Mutating a minibinder against an Aquipuribacter MGMT family protein

The target, an MGMT family protein from Aquipuribacter or possibly one domain of it: MDEATLTEYEEAVLDVVDSVPPGRVTTYGRVASLLAGAGLGGSARTVGSVMSSHGAAVAWWRVCPVSGAAPAHPAEAVRRWADEGTPLRRADPRDPSAVRVDLASALSELHLPGWLAGR

The starting binder, 78 residues long: MRPREDLTPAERELADARQRAYYDRKLAKAPGPRERRDIFERYMRNLPPDSSLQEILREFAERAGLPEEFRRLAAARR

Backbone model:
């Protein structure tokens, strides 16, 4: 099996995440709900698996759990959020793993990719 | 997702191949030169620090037949 080959689901997840603008975020569950509405199935856990294996290709710091915690690499996520002006909840800046996105302010609407919307 | 410095050479090659595969799919679906330029810029922005810019340009030229604006973008990032 060619582990580098993308499935349709994997490609869809990455395209949805790629559409999230700088300074905004979404959650695993919201991506999953969008794709389920388009008939692809899956869950927040499935989206998380795709991001774990392929997320480096896109702005992975823009997808987070509902807590607003860093999905990976807390120090890098905090740098990326700061660079983009992402709303954050106040936390001790000496501990990047404790920083949280302010989801109420930062949550983005999601859009199906065009190749999927015409199905 | 583990930090790149913690990956073995084989794991880094797979990660790079997956990233390339994604951007190849985006290029194949792009409706025109403007969208291909945007895709190229994102790929270059997301490349690991140890990537050779010349190899990246060669790969895109071979696969996509780079338009003149892509060549200017690649040269400007040297």
């Amino acid at each position: 099996m060619d582990e580098a080959t993308l499935t349709e689901y994997e490609e869809a997840v990455l395209d949805v995440v790629d559409s999230v603008p700088p300074g905004r975020v979404t959650t695993y569950g919201r991506v999953a709900s969008l794709l389920a509405g388009a008939g692809l199935g899956g869950s927040a856990r499935t989206v998380g698996s795709v991001m774990s294996s392929h997320g480096a290709a896109v702005a992975w710091w823009r997808v987070c759990p509902v807590s607003g915690a860093a999905p990976a690499h807390p120090a890098e996520a905090v740098r990326r959020w700061a660079d983009e002006g992402t709303p954050l909840r106040r936390a001790d800046p000496r501990d990047p793993s404790a920083v949280r996105v302010d989801l109420a302010s930062a949550l983005s609407e999601l859009h199906l990719p065009g190749w999927l919307a015409g199905r | 997702m583990r930090p790149r410095e913690d990956l073995t050479p084989a794991e880094r090659e797979l990660a790079d191949a997956r990233q390339r595969a994604y951007y190849d799919r985006k290029l194949a679906k792009a409706p025109g030169p403007r969208e291909r330029r945007d895709i190229f810029e994102r790929y270059m922005r997301n490349l690991p620090p140890d990537s050779s810019l010349q190899e990246i340009l060669r790969e895109f030229a071979e696969r996509a037949g780079l338009p003149e604006e892509f060549r200017r973008l690649a040269a400007a990032r040297r």

The site is mostly helical. The binder's first helix lies across target residues E3, A4, L6 and A57 and faces the acidic E11, D15 and D18, while binder M1 rests near target W60. All structures here are modelled, and every verdict on binding is a prediction from them, not a measurement. Each design is made from and compared with the reference, the best design so far, which at first is the starting binder.

1. Binder Q19, in the first helix, rests against target A57. With Q19N, is predicted binding increased, decreased or unchanged? Greatly increased, and this design becomes the reference. N19 keeps the same contact, while binder R25 reaches target L6 and binder N46 gains a backbone hydrogen bond to target R80. The shorter amide may let the helices settle more snugly.

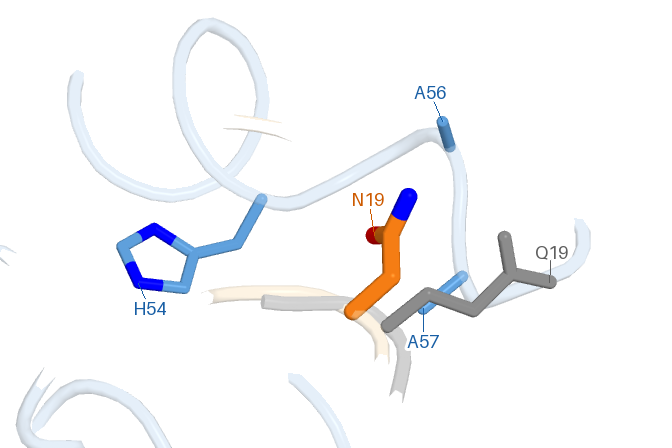
Q19N beside target H54, A56 and A57, with the old side chain gray, the new one orange and target residues blue. In every panel, a dashed line is a polar contact in that particular model; a bond that most other predictions lack is treated as absent in the text.

2. Binder N19 touches target A57; Y22 lies against target L6, L14, D15, A57 and V58, hydrogen-bonding to D15; and R25 meets target L6 and forms a salt bridge with E11. Do N19F, Y22R and R25Y make a better or a worse binder? A much worse one, by prediction. No reliable bound structure emerges. Losing the tyrosine's broad packing is a plausible cause, but the mutations cannot be separated.

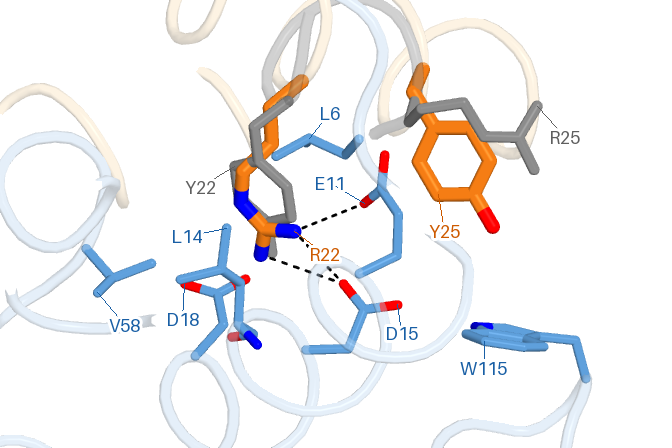
Y22R and R25Y with target L6, E11, L14, D15, D18, V58 and W115.

3. Binder M1 nestles among target S52, G55, A56, W60 and A72; N46, in the second helix, contacts target A59 and R80; and loop residue P48 grazes target E76 and R80. Can the M1W, N46F, P48R design out-bind the reference? No, it is predicted to fall far short. Both aromatic rings touch more of the target and R48 makes no lasting contact, but backbone hydrogen bonds to target S52 and R80 vanish. The added bulk may cost more than it brings.

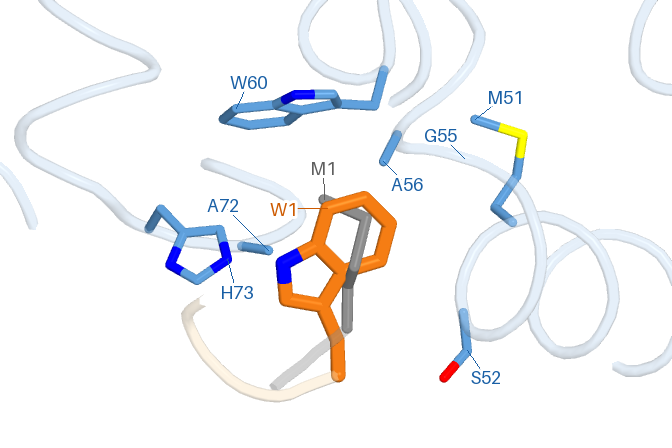
M1W among target M51, S52, G55, A56, W60, A72 and H73.

4. Besides its packing, binder M1 makes a backbone hydrogen bond to target S52, and binder A21 brushes target A4 and L6. Do M1F and A21T strengthen the binder's hold? No, predicted binding gets weaker. T21 hydrogen-bonds to the backbone of target A4, but F1 loses target S52 and G55. A rigid ring may fit here less well than flexible methionine.

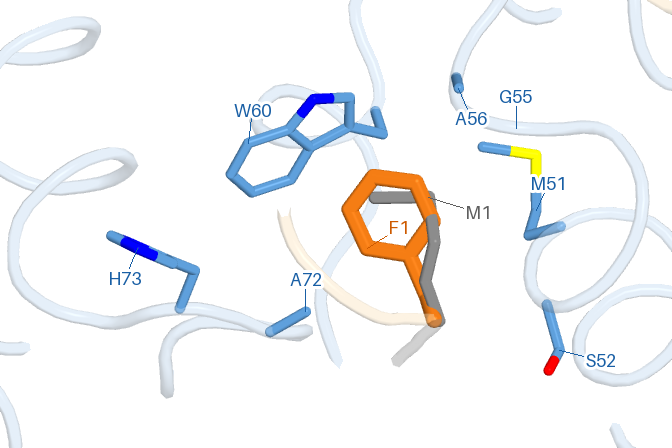
M1F among target M51, S52, G55, A56, W60, A72 and H73.

5. Binder A17 skims target A4, Y23 leans on target A57, and the backbone of R45 hydrogen-bonds to target R80. Is the A17S, Y23R, R45H design worth pursuing? No, it is expected to bind far worse. S17 changes little, R23 bonds to target D18 and the A57 backbone, and H45 adds a hydrogen bond to target E84. However, binder L14, R25 and K29 each lose a contact, suggesting that the first helix sits less well.

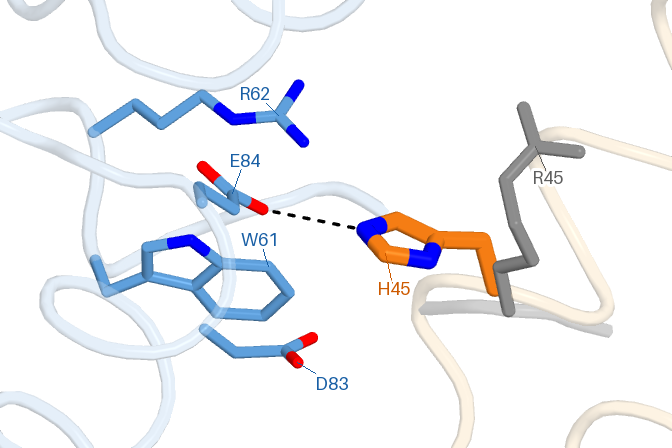
R45H near target W61, R62, D83 and E84.

6. Binder R25 contacts target L6 and E11, Y43 has no stable partner, and N46 meets target A59 and R80. How should the R25H, Y43K, N46Y design rank? Below the reference in predicted binding. K43 bonds to target D18 and the A57 backbone, Y46 lies against target W61, and H25 hydrogen-bonds to target D15. Yet the salt bridges of binder residues 25 and 29 all disappear, which probably outweighs those gains.

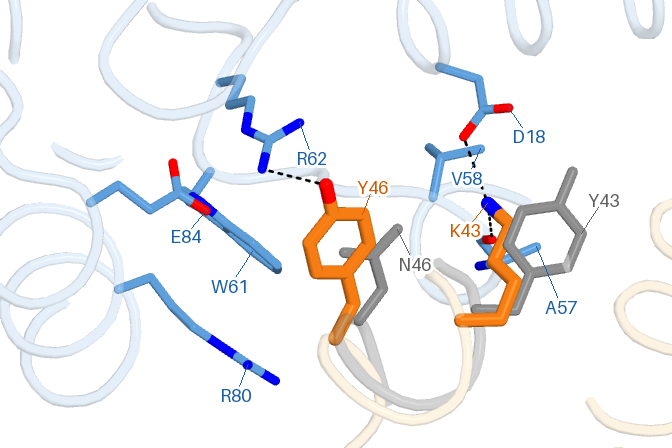
N46Y and Y43K with target D18, A57, V58, W61, R62, R80 and E84.

7. Binder L14 sits against target E3 and A4, and binder A17 only brushes A4. With L14R and A17Y, is predicted binding increased, decreased or unchanged? Decreased. R14 finds no lasting partner, Y17 merely grazes target D2, and binder R18 loses its hydrogen bond to the target E3 backbone. Larger side chains seem to unseat this part of the helix.

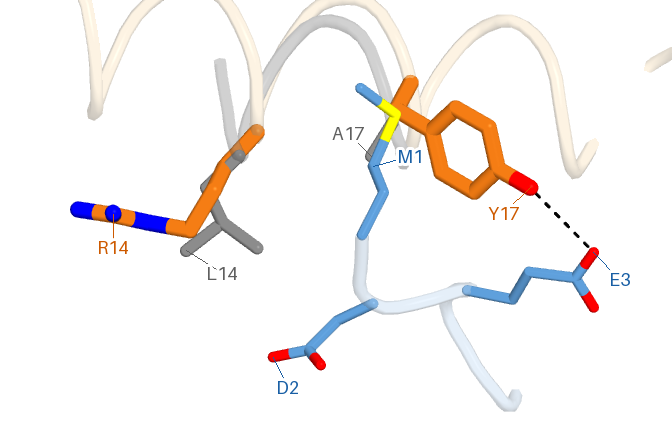
L14R and A17Y near target M1, D2 and E3, with the old binder laid onto the new pose.

8. In the binder's opening loop, R2 grazes target H73 and P3 rests on it; binder K29 forms salt bridges with target E11 and D15 and touches W115. Do R2K, P3R and K29R make a better or a worse binder? A better one, by prediction, and all three enter the reference. K2 and R3 keep the old contacts, while R29 retains target E11 and W115 but loses D15. The contacts do not explain the gain.

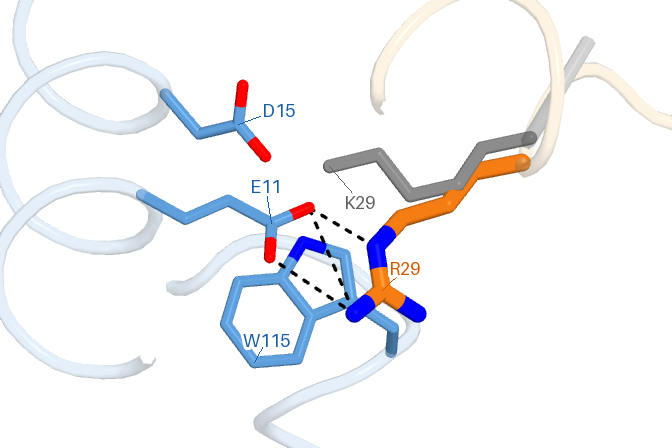
K29R with target E11, D15 and W115.

9. Binder K2 just reaches target H73, and binder A21 lightly touches target A4 and L6. Can the K2M, A21G design out-bind the reference? No, it is predicted to fall short. M2 behaves much like the lysine, G21 loses touch with the target, and binder R25 leaves target L6. Despite a few new contacts nearby, glycine may loosen the helix.

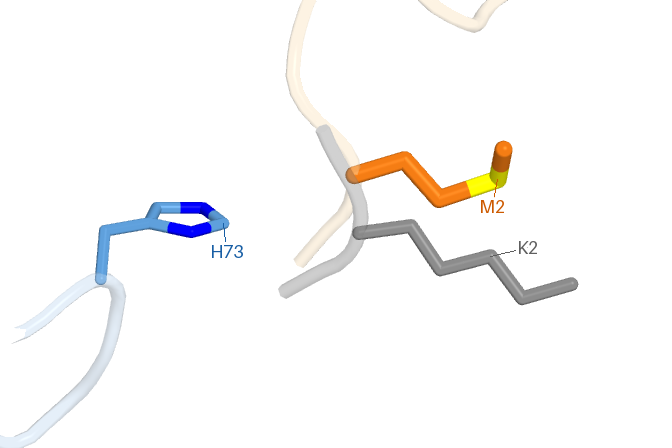
K2M beside target H73.

10. Binder R25 contacts target L6 and E11, while K26 forms salt bridges with target D15 and D18. Do R25K and K26M strengthen the hold? No, modelled binding weakens. K25 preserves the arginine's contacts, but M26 only skims target D18. Removing a positive charge that faces two aspartates is the likelier cause.

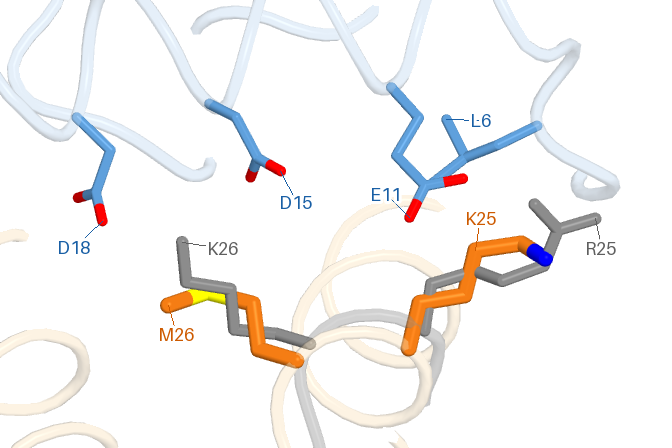
R25K and K26M with target L6, E11, D15 and D18.

11. Binder N46 now lies against target W61, with its backbone bonded to target R80; binder S51 and R63 have no regular target contact. Is the N46F, S51L, R63L design worth pursuing? No, it is expected to bind worse. Neither leucine engages the target. F46 spreads over target A57, V58, A59 and W61 but again loses the R80 bond, which extra packing may not replace.

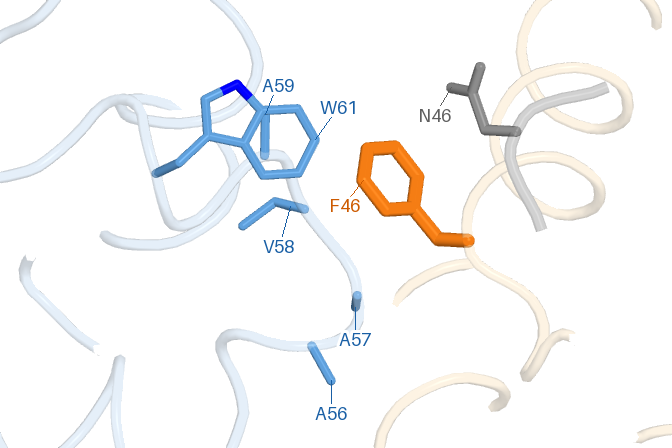
N46F with target A56, A57, V58, A59 and W61, the old binder overlaid on the new pose.

12. Binder R3 rests on target H73, R29 holds target E11 and W115, and loop residue L47 grazes target A56 and R80. How should the R3M, R29Q, L47A design rank? Far below the reference in predicted binding. M3 adds target A72 and A47 gains a backbone bond to target R80, but Q29 loses the salt bridge and the W115 contact. Binder M1 also slips away from target G55, A56 and W60, so two anchors appear weakened.

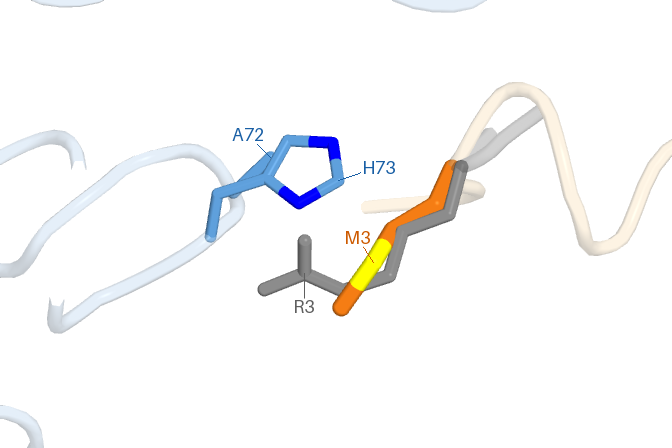
R3M near target A72 and H73, the old binder overlaid on the new pose.

13. Binder M1 keeps its packing around target W60, its backbone now bonded to target H73, and binder E62, in the third helix, has no steady partner on the target. With M1F and E62D, is predicted binding increased, decreased or unchanged? Decreased. D62 remains unengaged, while F1 keeps the hydrogen bond and leans on target H73 but loses G55. As in design 4, methionine seems the better fit, though an indirect effect of E62D remains possible.

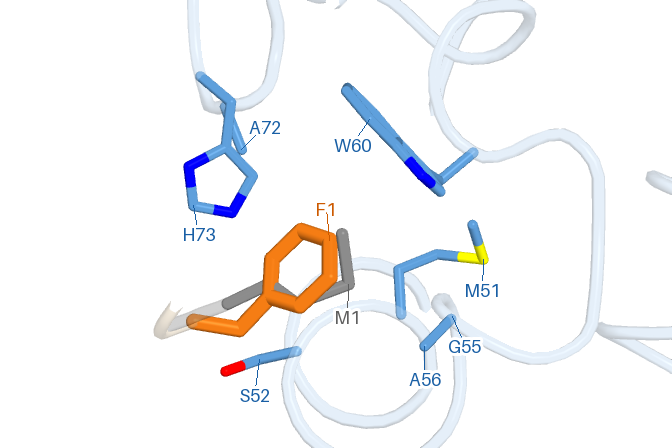
M1F with target M51, S52, G55, A56, W60, A72 and H73.

14. Binder N46 contacts target W61 and, through its backbone, target R80. Does N46P alone make a better or a worse binder? A much worse one, by prediction. Both contacts disappear, probably because proline distorts the end of the second helix.

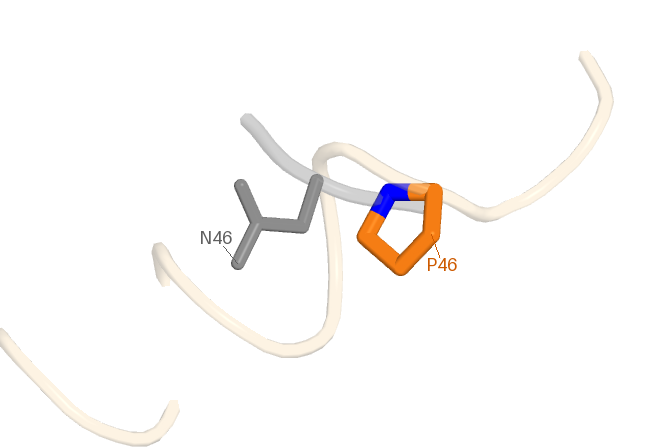
N46P, with the old binder overlaid on the new pose and no target residue close enough to draw.

15. Binder Y23 leans on target A57, and binder Y43 barely reaches target D18. Can the Y23F, Y43H design out-bind the reference? Yes, it is predicted to, and both mutations are kept. F23 still touches target A57, while H43 hydrogen-bonds to target D18 and the A57 backbone and packs against V58. K43 reached D18 and A57 too in design 6, but there other salt bridges were lost. Histidine plausibly drives this gain, although Y23F may contribute.

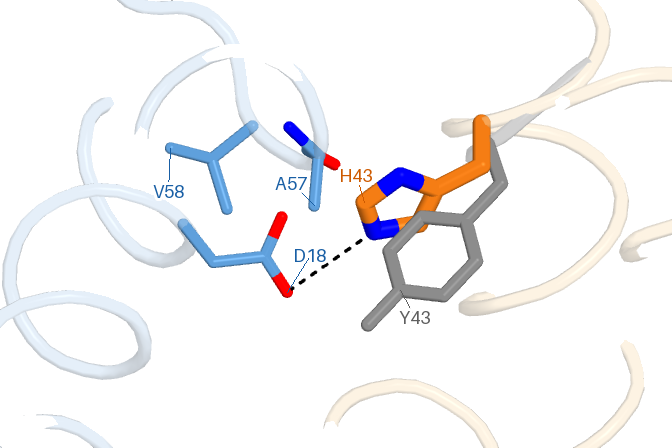
Y43H with target D18, A57 and V58.

16. Binder R29 holds target E11 and W115, and H43 engages target D18, A57 and V58. Do R29F and H43Y strengthen the hold? No, predicted binding gets much weaker. F29 makes no lasting contact and Y43 only brushes target A57. The lost salt bridge and hydrogen bonds probably share the blame.

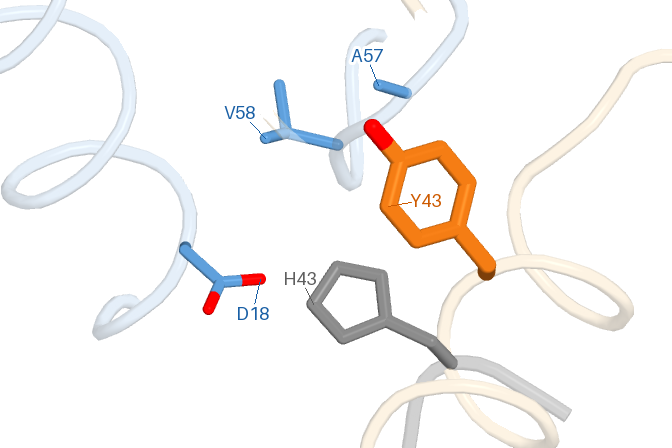
H43Y with target D18, A57 and V58.

Design 15 is the best overall and is predicted, with a confidently modelled interface, to bind far better than the starting binder. It carries R2K, P3R, Q19N, Y23F, K29R and Y43H: MKRREDLTPAERELADARNRAYFDRKLARAPGPRERRDIFERHMRNLPPDSSLQEILREFAERAGLPEEFRRLAAARR

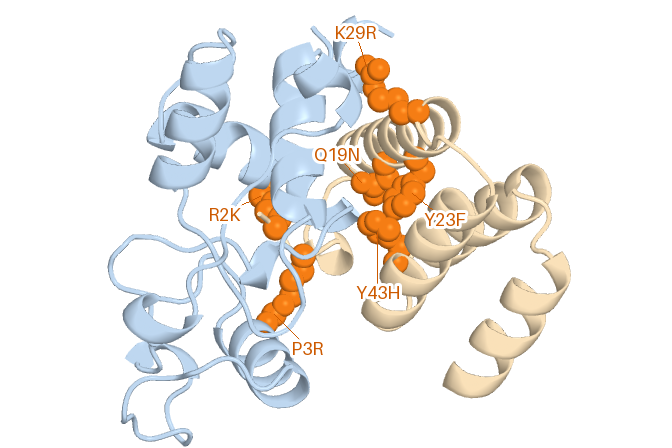
The whole final complex, with the target pale blue, the binder pale orange and side chains that differ from the start as orange spheres.

The predictions favor positive charges at binder positions 25, 26, 29 and 42, facing target E11, D15 and D18. Beside them, binder Y22 covers the hydrophobic patch of target L6, L14, A57 and V58, with a short amide at binder 19, phenylalanine at 23 and a hydrogen-bonding histidine at 43. At the edges, they favor flexible methionine at binder 1 against target W60, binder L14 and R18 by target E3, and binder N46 by target W61 and R80.

They disfavor proline at binder 46 and, less certainly because these mutations came in groups, aromatic rings at 1 or 46, bulk at 14 and 17, glycine at 21, and neutral replacements for the basic residues. New contacts seldom appear to pay when established ones are lost.